Student: The target is UMP kinase from the Patescibacteria group: MSLGGSLVSVKNEVNWKFLNLFNHFVRSLIAEKPDRQVFIVVGGGSVARHYRDAVKQVTGRDLTDDDLDWLGIHATRLNAHALRTIFRDLAEPFILKHYNIVQKVSKPIVIGAGWKPGWSTDYCAMMIAEDYEVDTVLNLSNIAQYYDKDPAQHPDAKPFEKISWKKFLILNGSEWSPGMNSPFDPIASKKAAELGCRVVIMKGDDLENLGKYFRGEKFVGTVIE

The starting nanobody, numbered sequentially along its chain, is: QVQLQESGGGLVQAGGSLRLSCAASGSISDIELAGWYRQAPGKQREFVAISIKSLLMYAGSVKGRFTISRDNAKNTVYLQMNSLEPEDTAVYYCNVIDGSGMYWGQGTQVTVSA

In silico complex, binder last:
Amino acid sequence: MSLGGSLVSVKNEVNWKFLNLFNHFVRSLIAEKPDRQVFIVVGGGSVARHYRDAVKQVTGRDLTDDDLDWLGIHATRLNAHALRTIFRDLAEPFILKHYNIVQKVSKPIVIGAGWKPGWSTDYCAMMIAEDYEVDTVLNLSNIAQYYDKDPAQHPDAKPFEKISWKKFLILNGSEWSPGMNSPFDPIASKKAAELGCRVVIMKGDDLENLGKYFRGEKFVGTVIE
Amino acid sequence: QVQLQESGGGLVQAGGSLRLSCAASGSISDIELAGWYRQAPGKQREFVAISIKSLLMYAGSVKGRFTISRDNAKNTVYLQMNSLEPEDTAVYYCNVIDGSGMYWGQGTQVTVSA
């Protein structure tokens, strides 16, 4: 799972309500199939923005991309340690934060965070998929589906239930969609296409819908394969 | 102050059935998650079942034998336990998450004799 940091931290606070529901949900997945292994990579969220804004105020100048990325990476690591602590009885005692090496893992839950500047947590999820031979990555964020055009500007926009990597990369790289946020990092998307990795986009706070996915039922989301 | 009270535990022969109830008292809002966990002596607390809206999830060891349900009008959560086995012997705890917090019951003992 690639878990958006905005699900964990909102308005510079930890989202206790979501984490309670998510804790029980993930435990249910492990209990349903005891040999199931779940990798969770988590983003930085509002904590990352809070620190970036504070440092900009102190320095009075623009920060470099690397400076901003390091602040974000450490926010992801804080969120990752919060998740590892919640799952202490089921998770590896460490977090994955270096993806140029393959650590041995045996626990049902493995938590990952940001690696280094220039690489998103979505890309880190692709590195986990390659290193641990995971064929499917769930992208859990505030985005429920990928659309053929920006639905905020086009009332006739239609969601994709399924889309090929080839078509997704063409649409996602279009210069004709300014201000449209990609539902999945463009660099991670190229890596996923190269690996033949399936990516499923879903709204991360809709745990009922996520459960439908795991039961093989109809769900709201976009499958990219 | 929300308080959860489990009931319906007891001694039952293997192959028998019990229905656990968990009644919520106090000012509880719409229930977002209802769940059951259990703890056998000397073991860690383990997941049994949850309900999130229409989603029902069960531990593999109880799937097909146990059914979680709830009555929102009575603010009550149920666990119907059928085809009980000695391995189901534990203290059963209900868990509820509503709009304002998370609540645990004090537990009810279930003992399944051979």

Tutor: Every structure and outcome here is a computed prediction, and none comes from measuring affinity.

Student: What does the binder mutation K53N, in CDR2, do?

Tutor: It is predicted to impair binding severely. Both lysine and asparagine rest against the target's E208, but asparagine is shorter and uncharged, so it may lose a favorable attraction to that acid. The salt bridge from binder K63 to target E32 also disappears, and new contacts from binder M57 to target F25 and L29 do not compensate. The starting design remains the template, the best design so far, on which each candidate is built and judged.

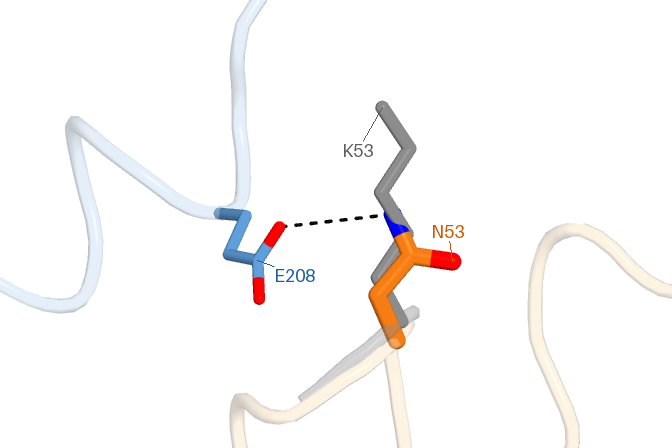
K53N beside target E208, with the old side chain in gray, the new one in orange and the target in blue. These views use one predicted model apiece and draw its polar contacts as dashes; the text goes by what most predictions agree on, which may be fewer bonds.

Student: How about L33H in CDR1?

Tutor: This candidate is expected to be a far weaker binder. L33 lies against the target's L21 and H24, and a polar ring may be a poor substitute for leucine there. The modelled complex is too uncertain to say what histidine touches, so that explanation is tentative. L33 stays.

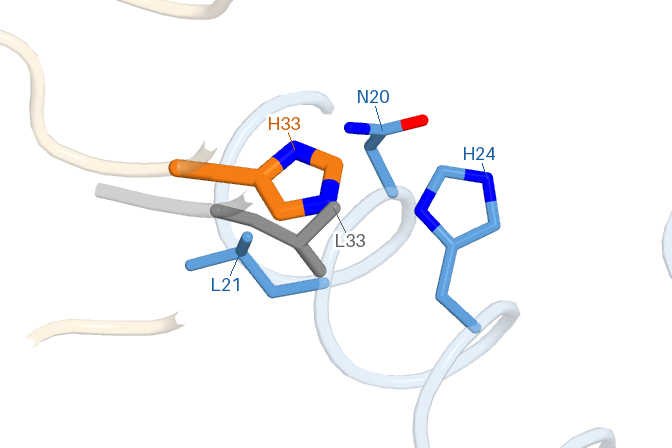
L33H with target N20, L21 and H24.

Student: And A59N in CDR2?

Tutor: It is predicted to bind more weakly. The small alanine fits against target A31, whereas asparagine hardly reaches it. Binder M57 again picks up target F25 and L29, while binder K63 loses its salt bridge to target E32. A larger, polar group seems to unsettle this close approach, and the template keeps alanine.

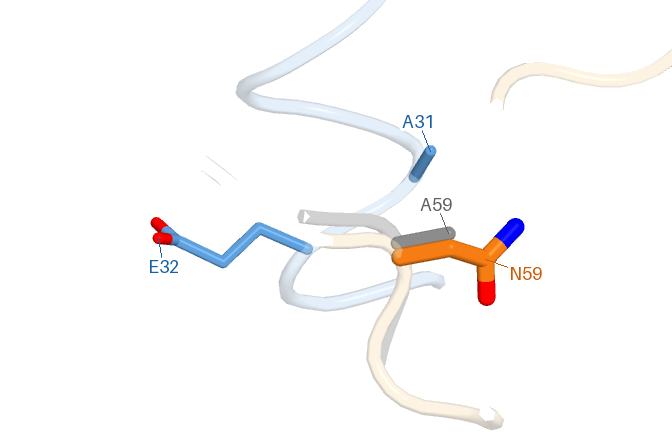
A59N with target A31 and E32.

Student: What happens with I97A in CDR3?

Tutor: The mutation is predicted to impair binding greatly, so it is dropped. Isoleucine covers target N20 and L21, but alanine only grazes N20. Removing three carbons probably leaves the hydrophobic L21 poorly covered. The same extra contacts from binder M57 appear, again without rescuing the candidate.

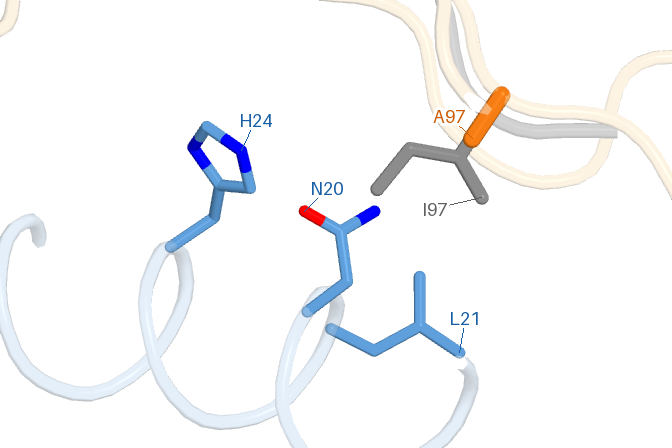
I97A with target N20, L21 and H24.

Student: What about L55V in CDR2?

Tutor: That is predicted to improve binding, and it becomes the template. Leucine touches target F25, E208, G211 and R215. Valine keeps E208 and G211 and trades the other two for K212, while binder I52 gains contact with E208. Since glycine has no side chain, G211 offers a shallow spot on the target helix, where a compact, branched residue may sit more comfortably.

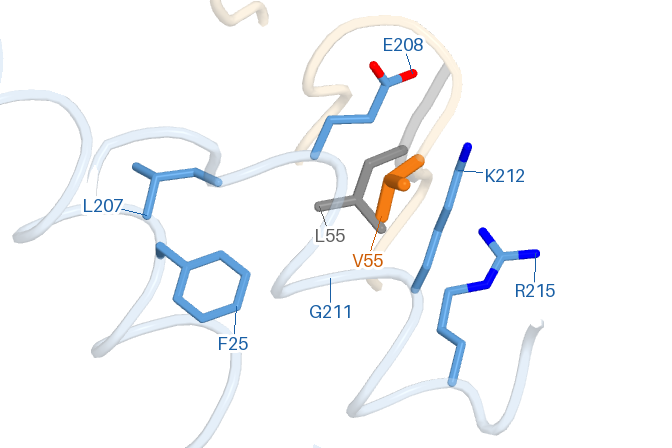
L55V with target F25, L207, E208, G211, K212 and R215.

Student: And L56P, next door?

Tutor: This candidate is expected to be a stronger binder. The backbone at position 56 hydrogen-bonds to target R215 with either residue, and proline also nestles against that arginine. Its ring might help through this contact or by stiffening the loop. The gain comes despite a lost hydrogen bond between binder N95 and target H24, and P56 joins V55 in the template.

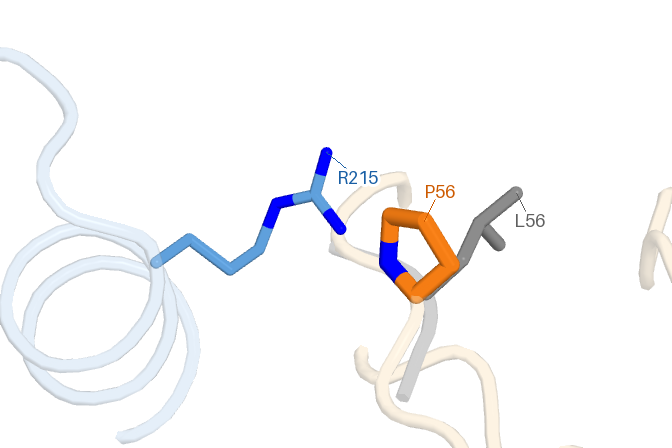
L56P with target R215.

Student: What does M102Q do in CDR3?

Tutor: It is predicted to bind more tightly and is carried forward. Methionine simply lies against target N20 and H24. Glutamine has a similar reach, but its amide hydrogen-bonds to both while staying in contact with N20, which plausibly suits these polar residues better. Around it, binder N95 regains its bond to H24, binder F47 reaches target R27, and binder I50 meets H24 as I97 lets go of it.

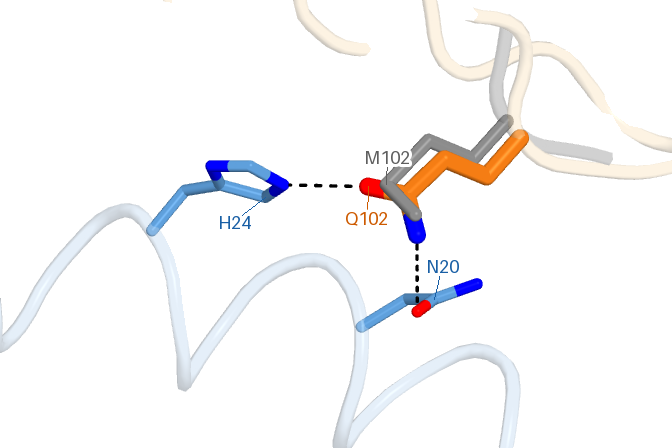
M102Q with target N20 and H24.

Student: How does the binder's E32L, in CDR1, fare?

Tutor: Predicted binding is essentially unchanged. Glutamate and leucine both touch target L21, and binder F47 loses its contact with target R27. Leucine might seem the natural partner for another leucine, but it brings no evident benefit here, so the template keeps glutamate.

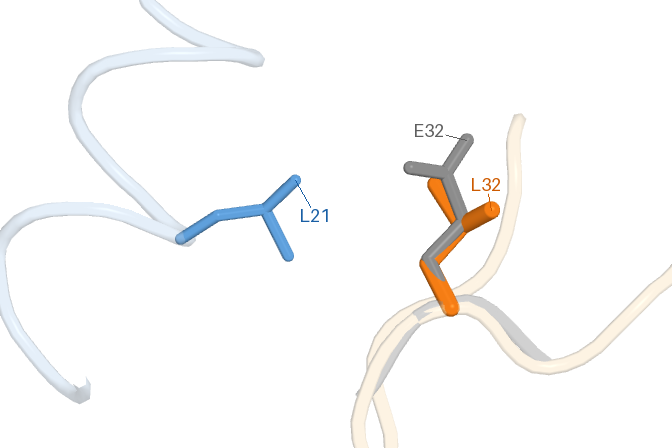
Binder E32L with target L21.

Student: What about G99R in CDR3?

Tutor: It is expected to bind about as well as the template and is not adopted. Position 99 hydrogen-bonds to target K17 through its backbone, which arginine can do just as glycine does. The long side chain finds no partner of its own.

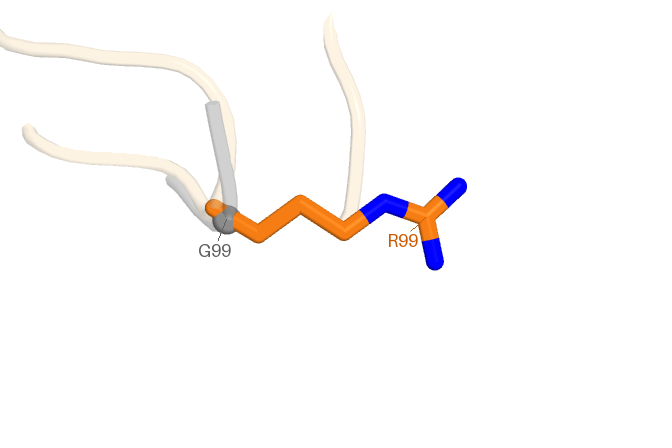
G99R, with no target residue near enough to be drawn.

Student: And E32D in the binder?

Tutor: No real change in binding is predicted. The shorter acid still touches target L21, although the backbone bond from binder S54 to target E208 is lost. With glutamate, leucine and aspartate performing alike, position 32 appears tolerant of both length and charge. The template stays as it is.

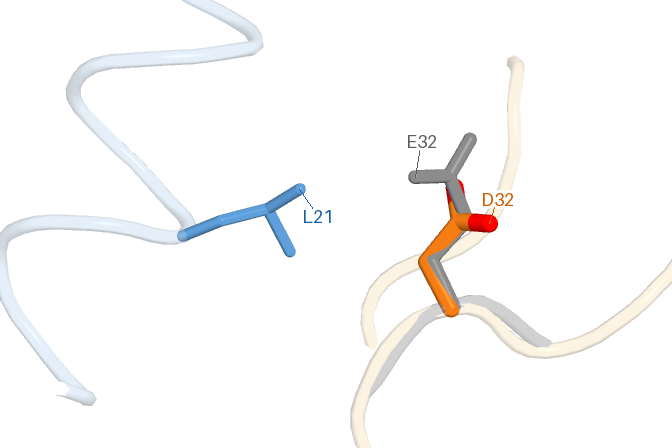
Binder E32D with target L21.

Student: What follows from P56D?

Tutor: Predicted binding stays about level, and proline is retained. Aspartate preserves the backbone bond to target R215 but loses the packing against it, and binder I52 slips away from target F25 and L207. No salt bridge forms with the arginine. Proline's ring is therefore not essential, and the contacts do not fully explain why both residues serve where leucine does less well.

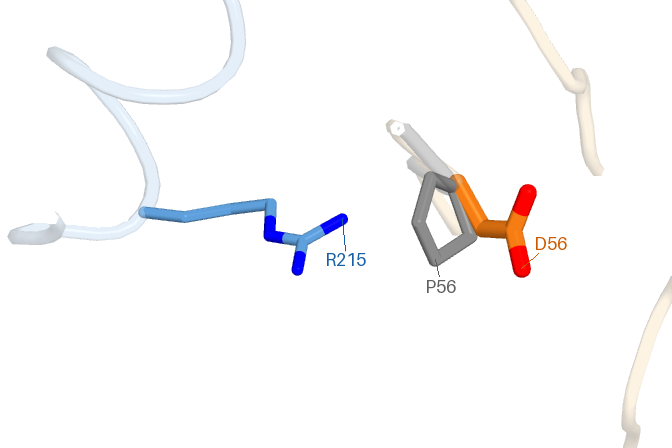
P56D with target R215.

Student: How about G99E?

Tutor: This too is predicted to leave binding much the same, so glycine stays. The backbone bond to target K17 persists, and glutamate does not pair with the lysine's charge. Opposite charges give the same result at position 99, suggesting that its backbone does the work.

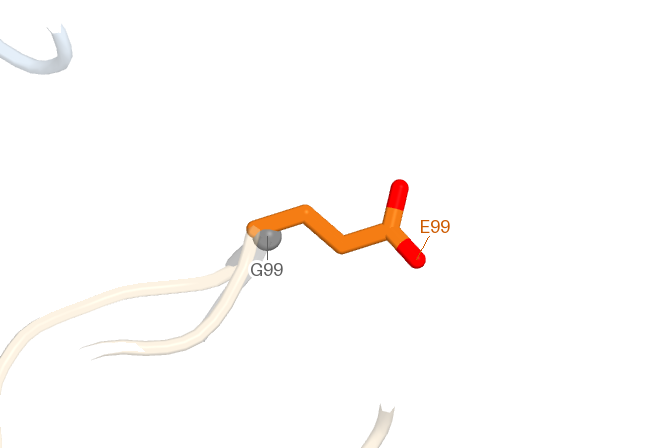
G99E, where no target residue lies close enough to be shown.

Student: What does K53R do?

Tutor: The candidate is expected to be neither a stronger nor a weaker binder, and lysine remains. Arginine rests on target E208 as lysine does. Set beside the large loss with asparagine, this suggests that a long, positive side chain suits the position, though length and charge cannot be separated here.

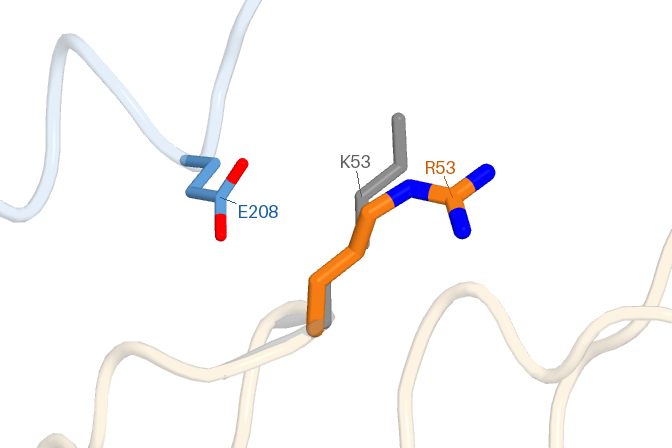
K53R with target E208.

Student: And N95D in CDR3?

Tutor: It is predicted to impair binding and is left behind. Aspartate still hydrogen-bonds to target H24, but three other contacts vanish: binder F47 with target R27, I50 with target H24, and I97 with target N20. The two residues are nearly the same shape, so the likely trouble is placing a charge, which is costly to strip of water, among closely packed side chains.

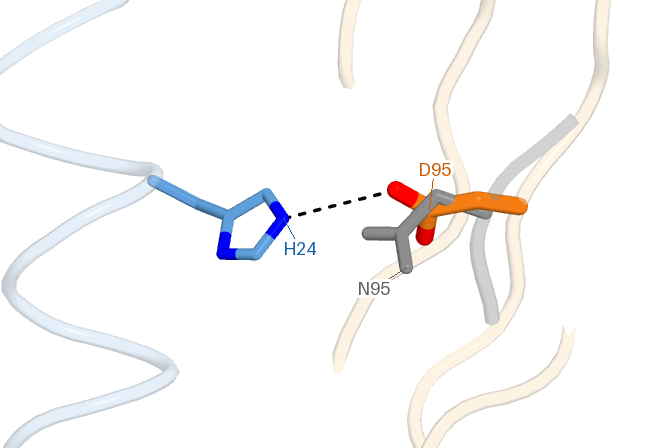
N95D with target H24.

Student: What about S54K in CDR2?

Tutor: The mutation is predicted to make little difference to binding. Serine hydrogen-bonds to target E208 through both backbone and side chain, whereas lysine keeps only the backbone bond and adds no salt bridge. The hydroxyl thus seems dispensable, but with nothing gained, the template keeps serine.

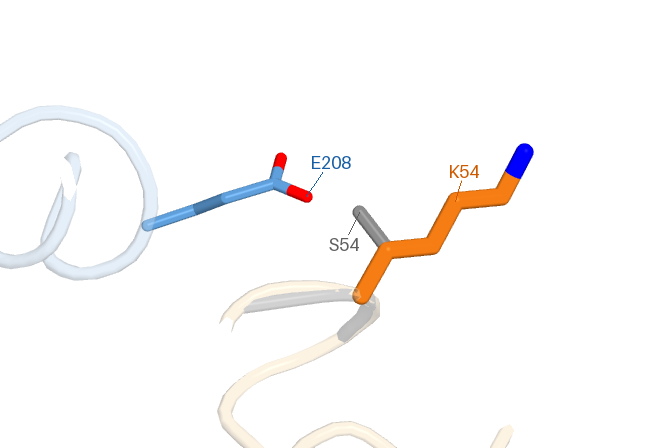
S54K with target E208.

Student: How does I50L in CDR2 turn out?

Tutor: It is expected to bind comparably, so I50 is kept. Both isomers lie against target H24 and S28, and the only loss is the contact between binder F47 and target R27. This spot seems to accept either branching pattern in a hydrophobic side chain of this size.

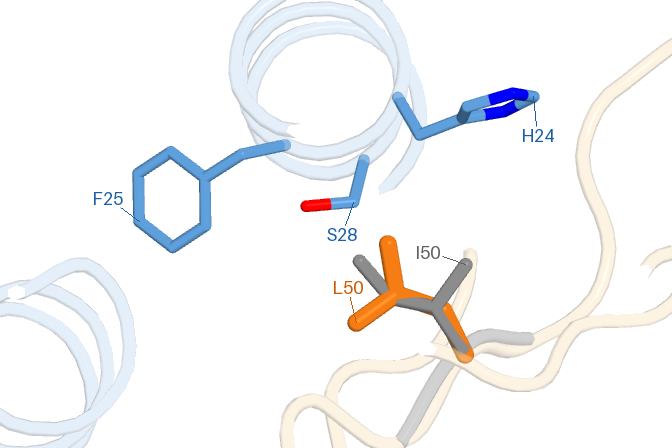
I50L with target H24, F25 and S28.

Student: And V55A?

Tutor: That candidate is predicted to bind more weakly, and valine stays. Valine sits on target E208, G211 and K212, while alanine merely brushes E208 and R215. Binder P56 loses both its bond and its packing with R215, and binder M57 shifts from R215 to target F25 and S28. Alanine appears too small to seat the loop, so of the three sizes tried, the middle one seems to fit best.

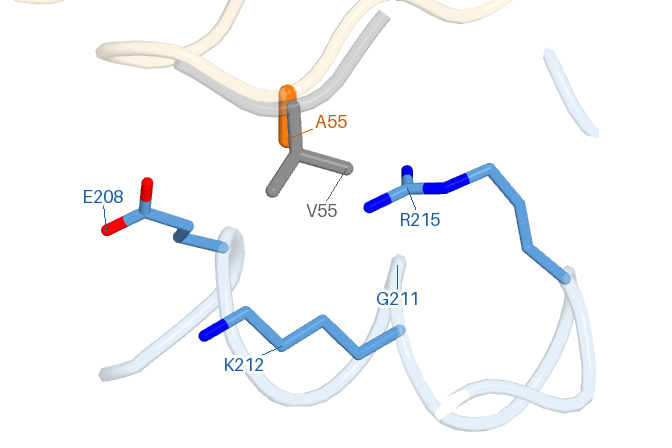
V55A with target E208, G211, K212 and R215.

Student: Which design comes out best overall?

Tutor: The template carrying L55V, L56P and M102Q. It is expected to be a much stronger binder than the starting nanobody, and its interface is modelled with confidence. Its sequence is: QVQLQESGGGLVQAGGSLRLSCAASGSISDIELAGWYRQAPGKQREFVAISIKSVPMYAGSVKGRFTISRDNAKNTVYLQMNSLEPEDTAVYYCNVIDGSGQYWGQGTQVTVSA

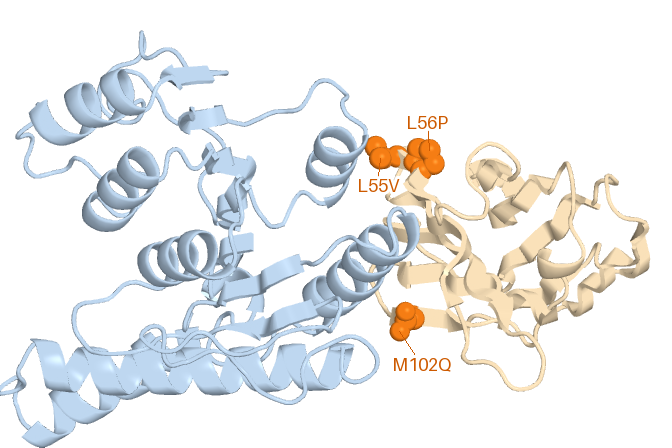
The whole final complex, with the target in pale blue, the binder in pale orange and the side chains that differ from the start as orange spheres.

Student: So what does this target want from a binder?

Tutor: The predictions favor a binder that spans two helical stretches. On the one running through target N20, L21 and H24, they favor substantial hydrophobic side chains at binder positions 33, 50 and 97, with neutral amides at 95 and 102 for hydrogen bonding. Further along, a small residue at 59 suits target A31. Framework residues Y37, F47, G60, K63 and W104 also touch this stretch, though none is tested by mutation.

On the other stretch, target E208 to R215, the predictions favor lysine or arginine at binder position 53, valine at 55, and proline or aspartate at 56. Backbone hydrogen bonds from 54 and 56, like that from 99 to target K17, survive the side chain swaps at those positions, and binder positions 32, 54 and 99 tolerate the alternatives tried. The changes to avoid are histidine at 33, asparagine at 53 or 59, aspartate at 95, and trimming 55 or 97 down to alanine.